# Antibody mutations at a beta-propeller surface

The target was a PQQ-binding-like beta-propeller repeat protein from Pseudomonadota, possibly a single domain of it.

Target sequence: MDLNPSKDRLGPPDVKPVERDGVRYAQASDGRDHGAANADGVLVATDAKSGKKLWTLAVYSNPIDPKLELDMQWRFFTSMAFDTDGRLRITNEDGKTFLVDVTTKTVAPAP

Starting antibody Fv: VH: QVQLQQSGAELVKPGASVKLSCKASGYTFTNDFMNWVRQRPEQGLEWIGWINTKNGVTQYNEKFKGKATLTTDTSSSTAYMQLSRLTSEDSAVYFCAREDFDIDGLYWGQGTLVTVSA VL: DIVMTQSPATLSVTPGDRVSLSCRASQSVDNFLHWYQQKSHESPRLLIKYATTLESGIPSRFSGSGSGSDFTLSINSVEPEDVGVYYCQNTYGLKDTFGAGTKLELK

Predicted structure:
């Protein structure tokens, strides 16, 4: 095992939830609790009034080596906000940016 | 250990109302959804509705609007379902079932038998 | 409302058989599909959440597959204790619905 273990990863960075059209969008604390393969990179949409989960989306693929320390391999969102085109703009810990169309639940990398 | 304890069996006459309870223990009655499900004899599961235990917002199956009323008492960690104008068609086992936001899916109480008999 | 259709209604099996139970939704529910087992005189028990994720403590002979509108629960080697009724549940959106169930019984 060549992973250098770390106990000090406290959780995903704080990313402020955003609301639009009665839906609240937030990062999953652990995407695996919501049916995703990975803890990281998962967007959760909830009904703002009721709090009921409406859908989830894995925004990006993050290949991991299960032989290594998982906490060190996750790449969570670091920012999230709607852009002027109405797409949800998400940046992760690798500095990569993704555009989410919340109506179609589709993702495109940003330039 | 999370547990749901439902109230005891009810034997009632047609036209009556009954209020069933579902007491949660082993966790704080907070940002969960308490679901209610009917199962008539030899029949499948029918979803009645849910209530958000924190803010009291409800959603009902249209079939049960006017029949079922869902409420909660957060201070006692208890959810309630009142059934009105009972008929023999309402004779069934009624389950409460907890839906945790993070772990979606239902964790069930033991059920309450309601028998409506003239 | 979304209608969940389960088939077959009853499945007679011999221990060791590999079986598949079908659940179809009238419109896409993404992966908001969960499977429950109900043994006689018991409350339902969660087996599979989000179509494919095995609930903790459930034997690995159970598995789920599918997404969108077509879902399958598989048991790769049926045990006698697997007798019961299996229900799928849709939790997409604000309202839930159950399928009518598939009864699994021994020959």
């Amino acid at each position: 095992m060549d992973l250098n273990p770390s106990k000090d990863r406290l959780g995903p960075p704080d990313v402020k939830p955003v609301e639009r059209d009665g839906v609240r969008y937030a990062q999953a604390s652990d995407g695996r609790d919501h049916g995703a393969a990975n803890a990281d990179g998962v967007l959760v949409a909830t009904d703002a009034k009721s709090g009921k989960k409406l859908w989830t989306l894995a925004v990006y693929s993050n290949p991991i080596d299960p032989k290594l320390e998982l906490d060190m391999q996750w790449r969570f969102f670091t920012s999230m906000a709607f852009d002027t085109d109405g797409r949800l703009r998400i940046t992760n810990e690798d500095g990569k940016t993704f555009l989410v169309d919340v109506t179609t639940k589709t993702v495109a990398p940003a330039p | 250990q999370v547990q749901l304890q439902q109230s005891g069996a009810e034997l009632v006459k047609p036209g009556a109302s009954v209020k069933l309870s579902c007491k949660a223990s082993g966790y704080t009655f907070t940002n969960d959804f308490m679901n209610w499900v009917r199962q008539r004899p030899e029949q499948g599961l029918e979803w009645i509705g849910w209530i958000n235990t924190k803010n009291g917002v409800t959603q009902y199956n249209e079939k049960f609007k006017g029949k079922a009323t869902l409420t909660t008492d957060t201070s006692s960690s208890t959810a309630y379902m009142q059934l009105s104008r009972l008929t023999s068609e309402d004779s069934a086992v009624y389950f409460c079932a907890r839906e945790d936001f993070d772990i979606d899916g239902l964790y069930w109480g033991q059920g309450t038998l309601v028998t409506v008999s003239a | 409302d979304i209608v969940m259709t389960q088939s077959p209604a009853t499945l007679s099996v011999t221990p060791g058989d590999r079986v598949s139970l079908s659940c179809r939704a009238s419109q896409s529910v993404d992966n908001f599909l969960h499977w429950y087992q109900q043994k006689s005189h018991e409350s339902p028990r969660l087996l599979i959440k989000y179509a494919t994720t095995l609930e903790s403590g459930i034997p690995s002979r159970f598995s789920g597959s599918g997404s969108g509108s077509d879902f399958t629960l598989s048991i790769n080697s049926v045990e006698p204790e697997d007798v019961g009724v299996y229900y799928c549940q849709n939790t997409y959106g604000l309202k839930d619905t159950f399928g009518a169930g598939t009864k699994l019984e021994l020959k």

The site centred on the target's lysine-rich K49–K53 loop, flanked by H34, W55 and K105. Numbering runs sequentially along each chain, following no antibody scheme. All structures and binding changes here were predicted, not measured. Each mutant was built from and compared with the reference, the best design so far.

## Mutant 1

Heavy-chain N52D, F101Y and D104E joined light-chain Y50E. The asparagine had hydrogen-bonded to target S50, and the other three had contacted target K53. The model expected binding to fall sharply. No reliable pose emerged, though disturbing three partners of one lysine plausibly hurt.

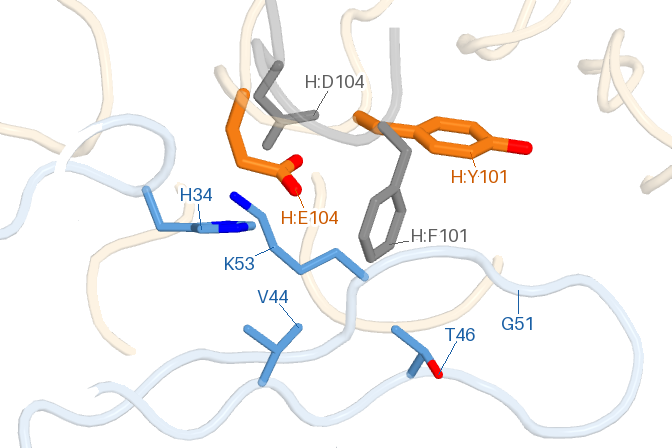
Heavy-chain F101Y and D104E near target H34, T46 and K53, with old side chains gray, new ones orange and target residues blue. The close-ups each come from a single predicted structure, whose polar contacts are dashed; the text counts only contacts that most of the models share.

## Mutant 2

Heavy-chain W50E, V57N and D102V accompanied light-chain D30W. The first two positions had packed against target S50, the third had grazed target H34, and the last had paired with target K105. This mutant was a far weaker predicted binder. Its placement was uncertain, so lost packing and charge pairing were only suspects.

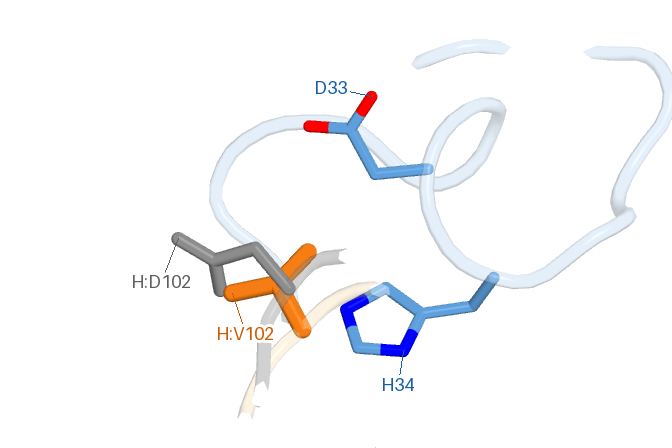
Heavy-chain D102V beside target D33 and H34.

## Mutant 3

Heavy-chain I103M came with light-chain G93T and L94F. Only the leucine had made substantial contact, against target D47, K52 and L54. The predicted hold became much looser. Added bulk may have crowded the interface, but no dependable structure showed this.

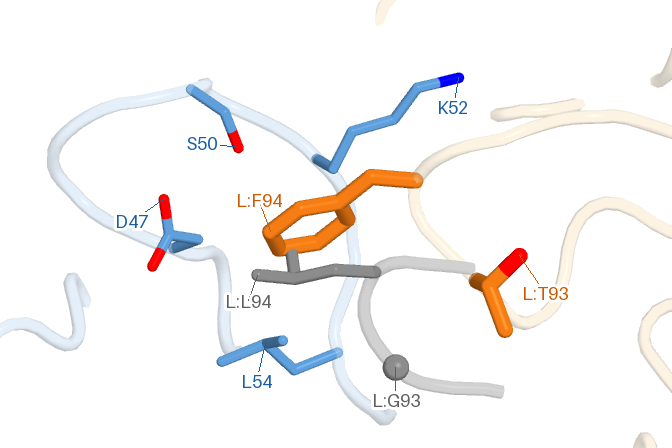
Light-chain L94F and G93T near target D47, K52 and L54.

## Mutant 4

Heavy-chain D32S, E99G and I103D replaced, respectively, a residue without steady contact, a salt bridge to target K52 and a glancing contact with target D33. Predicted binding held about steady, and the reference stayed.

The bridge vanished and heavy-chain F101 lost contacts, while the backbones of heavy-chain D102 and light-chain T91 gained hydrogen bonds to target K53 and K52, respectively. These changes may have balanced out.

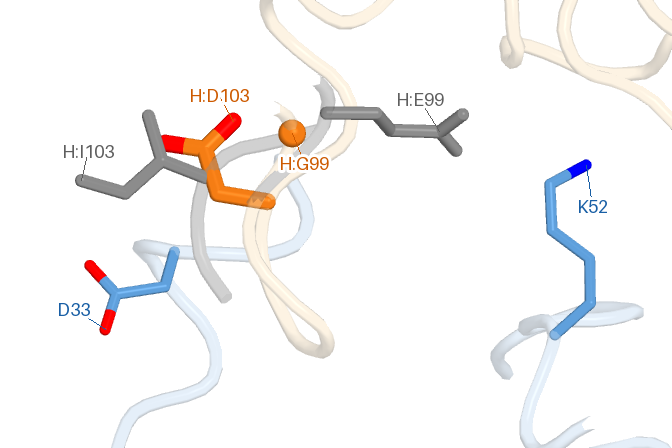
Heavy-chain E99G and I103D with target D33 and K52.

## Mutant 5

Heavy-chain F101Q and D102R joined light-chain D30E and D96Y. The phenylalanine had rested on target H34, T46 and K53, its neighbour had made little contact, and the light-chain aspartates had paired with target K105 and K52. Computed binding deteriorated greatly, leaving no trustworthy pose. Removing negative charge near lysines may have contributed.

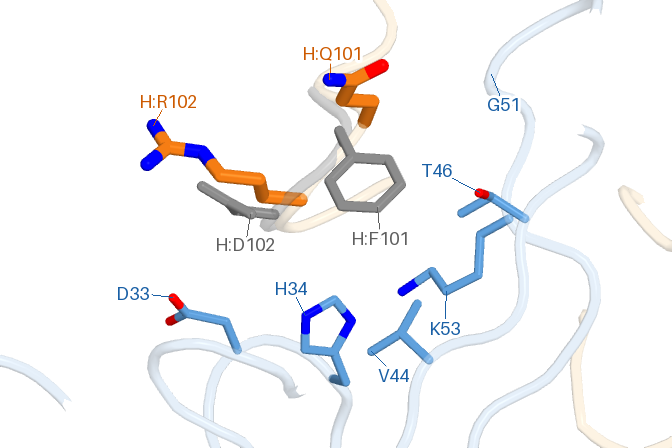
Heavy-chain F101Q and D102R near target H34, T46 and K53.

## Mutant 6

The light chain received Y50E, T53G, T91I and Y92R. Its tyrosines had hydrogen-bonded to target K53 and K105, while its threonines had made little or no contact. The model expected a steep fall in binding and could not settle on a pose. Losing both aromatic rings was one possible cause.

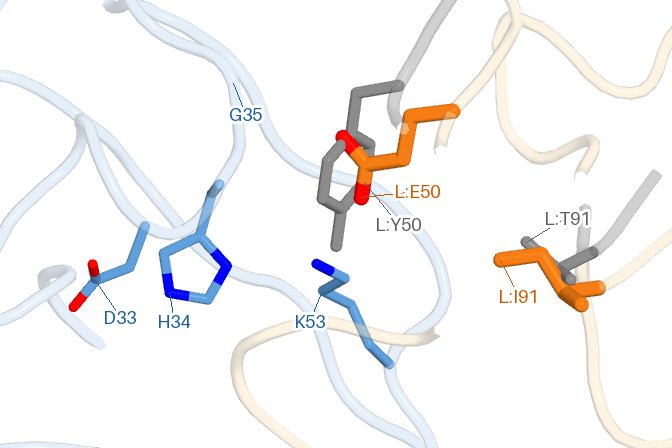
Light-chain Y50E and T91I near target H34, G35 and K53.

## Mutant 7

Light-chain Y50Q, L94A and D96L altered packing on target H34 and G35, packing on target D47, K52 and L54, and a salt bridge to target K52. The mutant was predicted to bind much more weakly. Its geometry was unresolved, but smaller side chains could have left gaps.

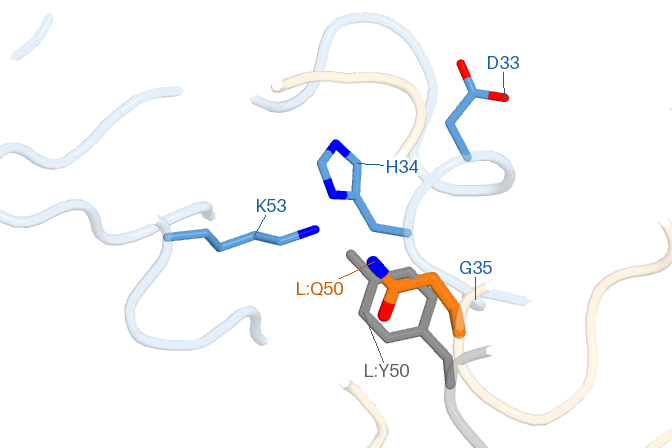
Light-chain Y50Q beside target H34, G35 and K53.

## Mutant 8

Heavy-chain F101L accompanied light-chain F32W, T53H and D96Q. Both phenylalanines had leaned on target K53, the threonine had lacked a steady partner, and the aspartate had paired with target K52. The modelled hold loosened.

The tryptophan preserved packing and the histidine reached target G35, but the leucine only skimmed the surface. Light-chain salt bridges to target K52 and K105 also disappeared, and the losses probably outweighed the gain.

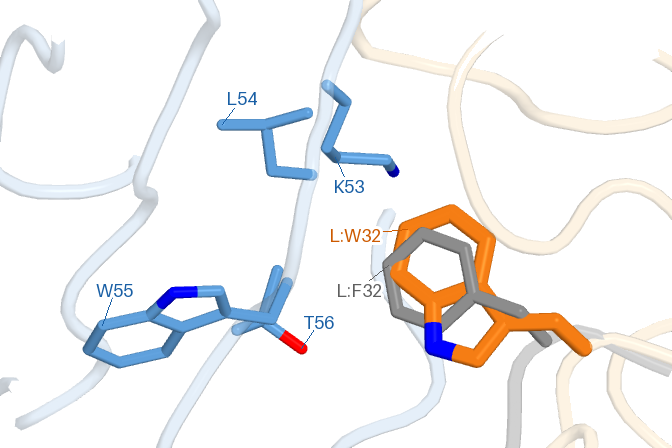
Light-chain F32W against target K53, L54 and W55.

## Mutant 9

Heavy-chain F33L and N55L came with light-chain L94I. The originals had, respectively, covered target S50–K52, hydrogen-bonded to target K49 and packed against target D47, K52 and L54. Predicted binding weakened greatly. Without a credible pose, the contacts could not explain which mutation mattered.

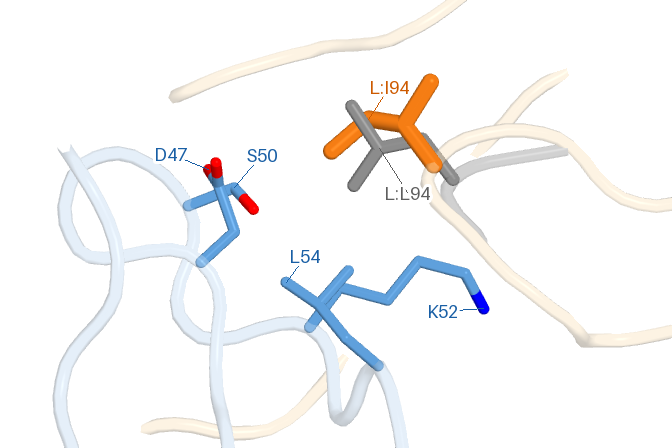
Light-chain L94I near target D47, K52 and L54.

## Mutant 10

Heavy-chain V57P and E99D joined light-chain T91S. The valine had touched target S50, while the glutamate had paired with target K52 and the threonine had brushed it. Computed binding improved, and this mutant became the reference.

Proline kept the packing, but the shorter acid lost its bridge, and heavy-chain N55 lost its hydrogen bond. The backbones of light-chain S91 and G93 now bonded to target K52, and that glycine also bonded to the target L54 backbone. These bonds may explain the gain, though no mutation was tested alone.

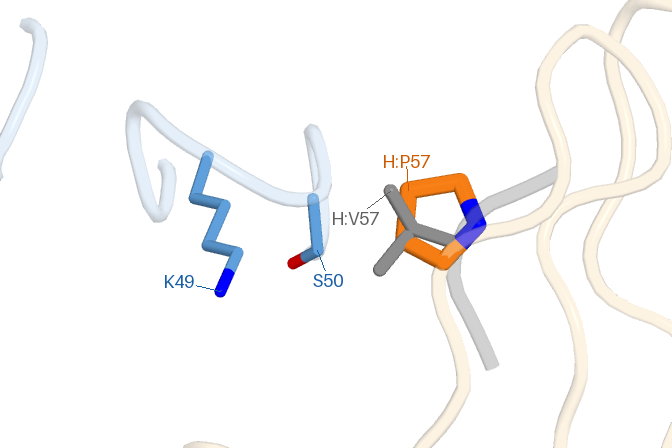
Heavy-chain V57P beside target K49 and S50.

## Mutant 11

Heavy-chain W50M and F101Y accompanied light-chain Y50F and G93L. The tryptophan had covered target S50 and K52, the other aromatics had contacted target K53, and the glycine had bonded to target K52 and L54. The model expected binding to drop steeply and gave no reliable arrangement. Lost packing, a missing hydroxyl or crowding could each have mattered.

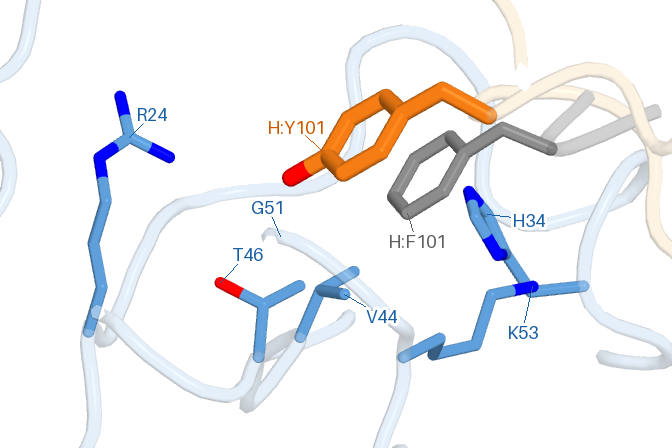
Heavy-chain F101Y near target H34, T46 and K53.

## Mutant 12

Heavy-chain P57S and F101V joined light-chain Y92F and L94H, at positions contacting target S50, K53, K105 and L54, respectively. The result was a far weaker predicted binder.

Serine kept its contact, but valine and histidine packed less extensively, and phenylalanine lacked the hydroxyl to bond with target K105. The backbone bond to target L54 also went, suggesting cumulative damage.

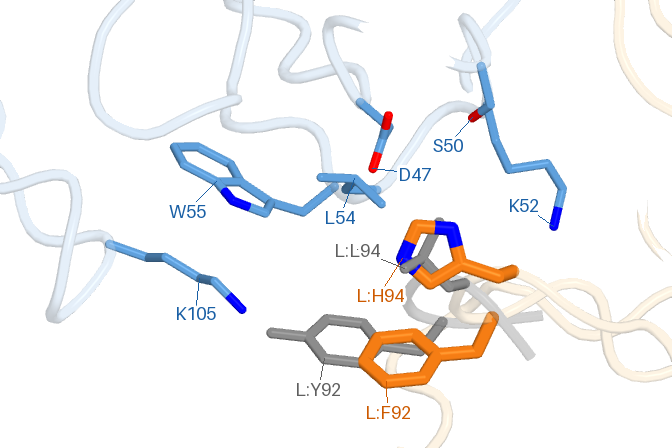
Light-chain L94H and Y92F with target D47, L54 and K105.

## Mutant 13

Heavy-chain F33Y and D102G came with light-chain F32M and L94T. The aspartate had only grazed the target, whereas the others had packed along target S50–W55. The predicted hold was far looser. No pose was convincing, leaving disrupted hydrophobic packing as a conjecture.

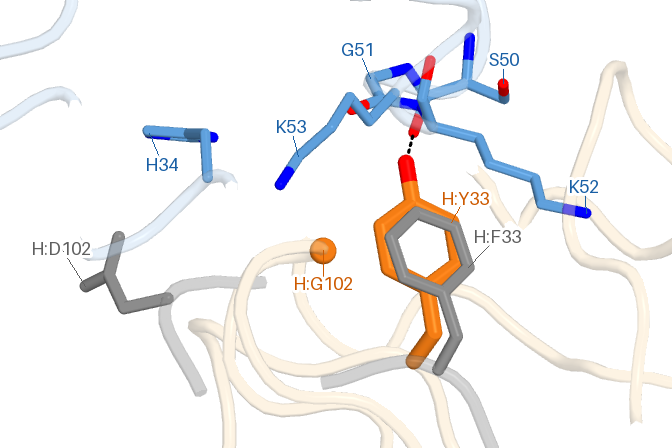
Heavy-chain F33Y and D102G near target H34 and S50–K53.

## Mutant 14

Heavy-chain F101N and D102N accompanied light-chain S91T and L94I. The phenylalanine had covered target H34, T46 and K53, the aspartate had brushed target D33 and H34, and both light-chain residues had contacted target K52. Predicted binding improved, making this the reference.

Heavy-chain N101 made no steady contact, but heavy-chain N102 hydrogen-bonded to the target G51 and K53 backbones and packed against target K52 and K53. Isoleucine preserved packing, although the light-chain backbone bonds to target K52 were lost. Unlike aspartate, asparagine can donate side-chain hydrogen bonds, a plausible but unisolated source of the gain.

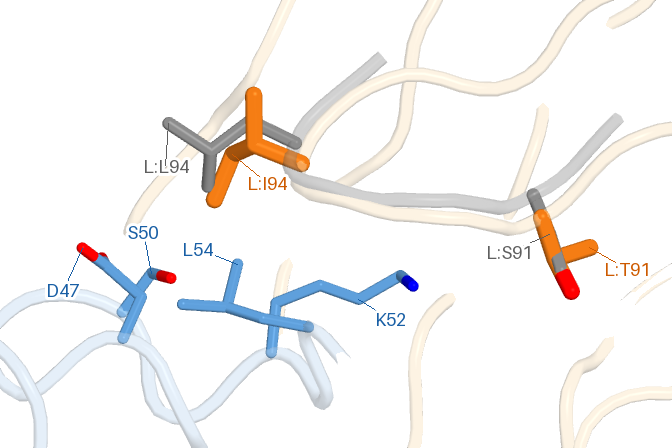
Light-chain L94I and S91T near target D47, K52 and L54.

## Mutant 15

Heavy-chain F33Q and N102S joined light-chain F32L. The heavy-chain pair had gripped target G51–K53, and the light-chain ring had rested on target W55 and T56. Computed binding deteriorated sharply. The antibody shifted toward target G95, K96 and V107, suggesting that it had lost its anchors.

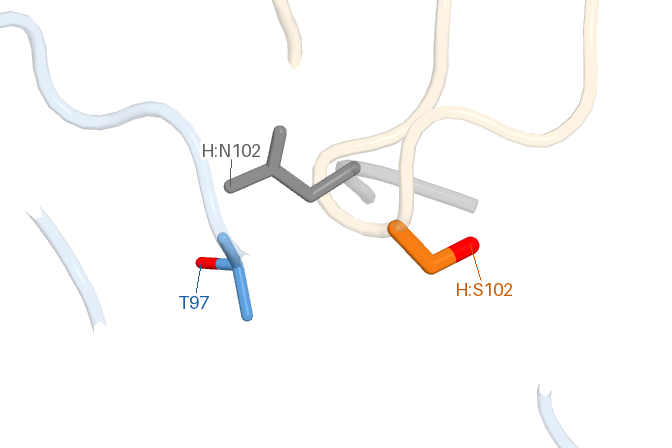
Heavy-chain N102S near target T97, with the old binder laid onto the new pose.

## Mutant 16

Light-chain Y50W, Y92R and G93D changed residues hydrogen-bonded to target K53, K105 and L54, respectively. The model expected a large fall in binding.

Aspartate retained the backbone bond, while tryptophan kept its packing without the hydrogen bond. Arginine sat near target K105, where like charges probably repelled.

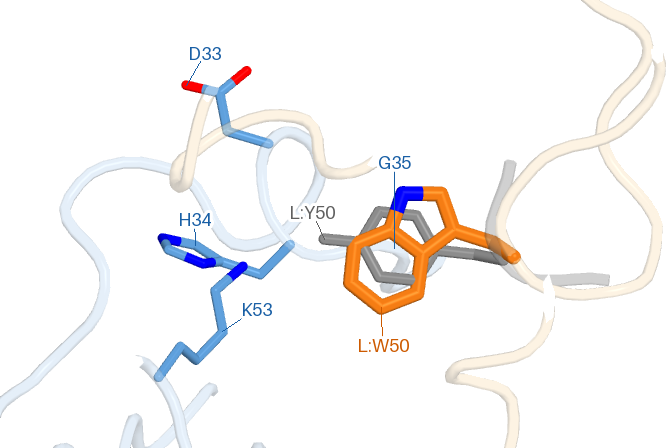
Light-chain Y50W beside target H34, G35 and K53.

## Mutant 17

Heavy-chain P57N accompanied light-chain Y50R, T91Y and G93Y. The originals had, respectively, packed against target S50, bonded to target K53, grazed target K52 and bonded to target L54. The mutant was predicted to bind far more weakly. Its placement was unreliable, though positive charge and bulk near the lysines were plausible causes.

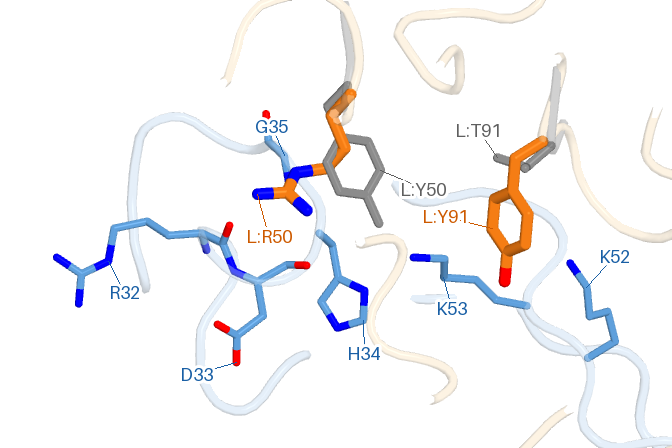
Light-chain Y50R and T91Y near target H34, K52 and K53, with the mutant laid onto the reference's pose.

## The resulting design

Mutant 14 was the best overall, with a confidently modelled interface and far better predicted binding than the start. It carried heavy-chain V57P, E99D, F101N and D102N and light-chain L94I; light-chain position 91 had returned to threonine.

Final sequence: VH: QVQLQQSGAELVKPGASVKLSCKASGYTFTNDFMNWVRQRPEQGLEWIGWINTKNGPTQYNEKFKGKATLTTDTSSSTAYMQLSRLTSEDSAVYFCARDDNNIDGLYWGQGTLVTVSA VL: DIVMTQSPATLSVTPGDRVSLSCRASQSVDNFLHWYQQKSHESPRLLIKYATTLESGIPSRFSGSGSGSDFTLSINSVEPEDVGVYYCQNTYGIKDTFGAGTKLELK

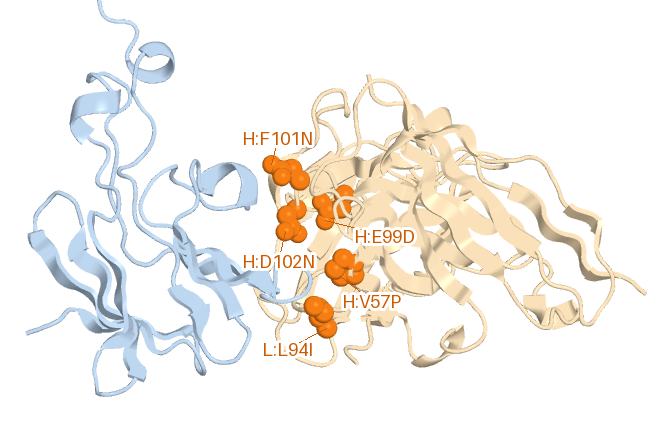
The final complex, with the target pale blue, the binder pale orange and side chains differing from the start as orange spheres.

## What this target wants

Because mutations came in groups, preferences at single positions remain inferences. The predictions favored surrounding the target's lysine loop with packing and backbone hydrogen bonds. On the heavy chain, that meant aromatic F33 and W50, compact P57, and amides at N52 and N102. On the light chain, it meant aromatic F32 against target W55, tyrosines at 50 and 92 that both packed and hydrogen-bonded, glycine at 93, and a branched hydrophobic residue at 94.

Acids suited heavy-chain 104 and light-chain 30, opposite target K53 and K105, whereas salt bridges to target K52 appeared dispensable. The predictions disfavored combinations that put positive charge near the target's lysines, enlarged light-chain G93, or removed aromatic contacts without supplying new bonds to the loop.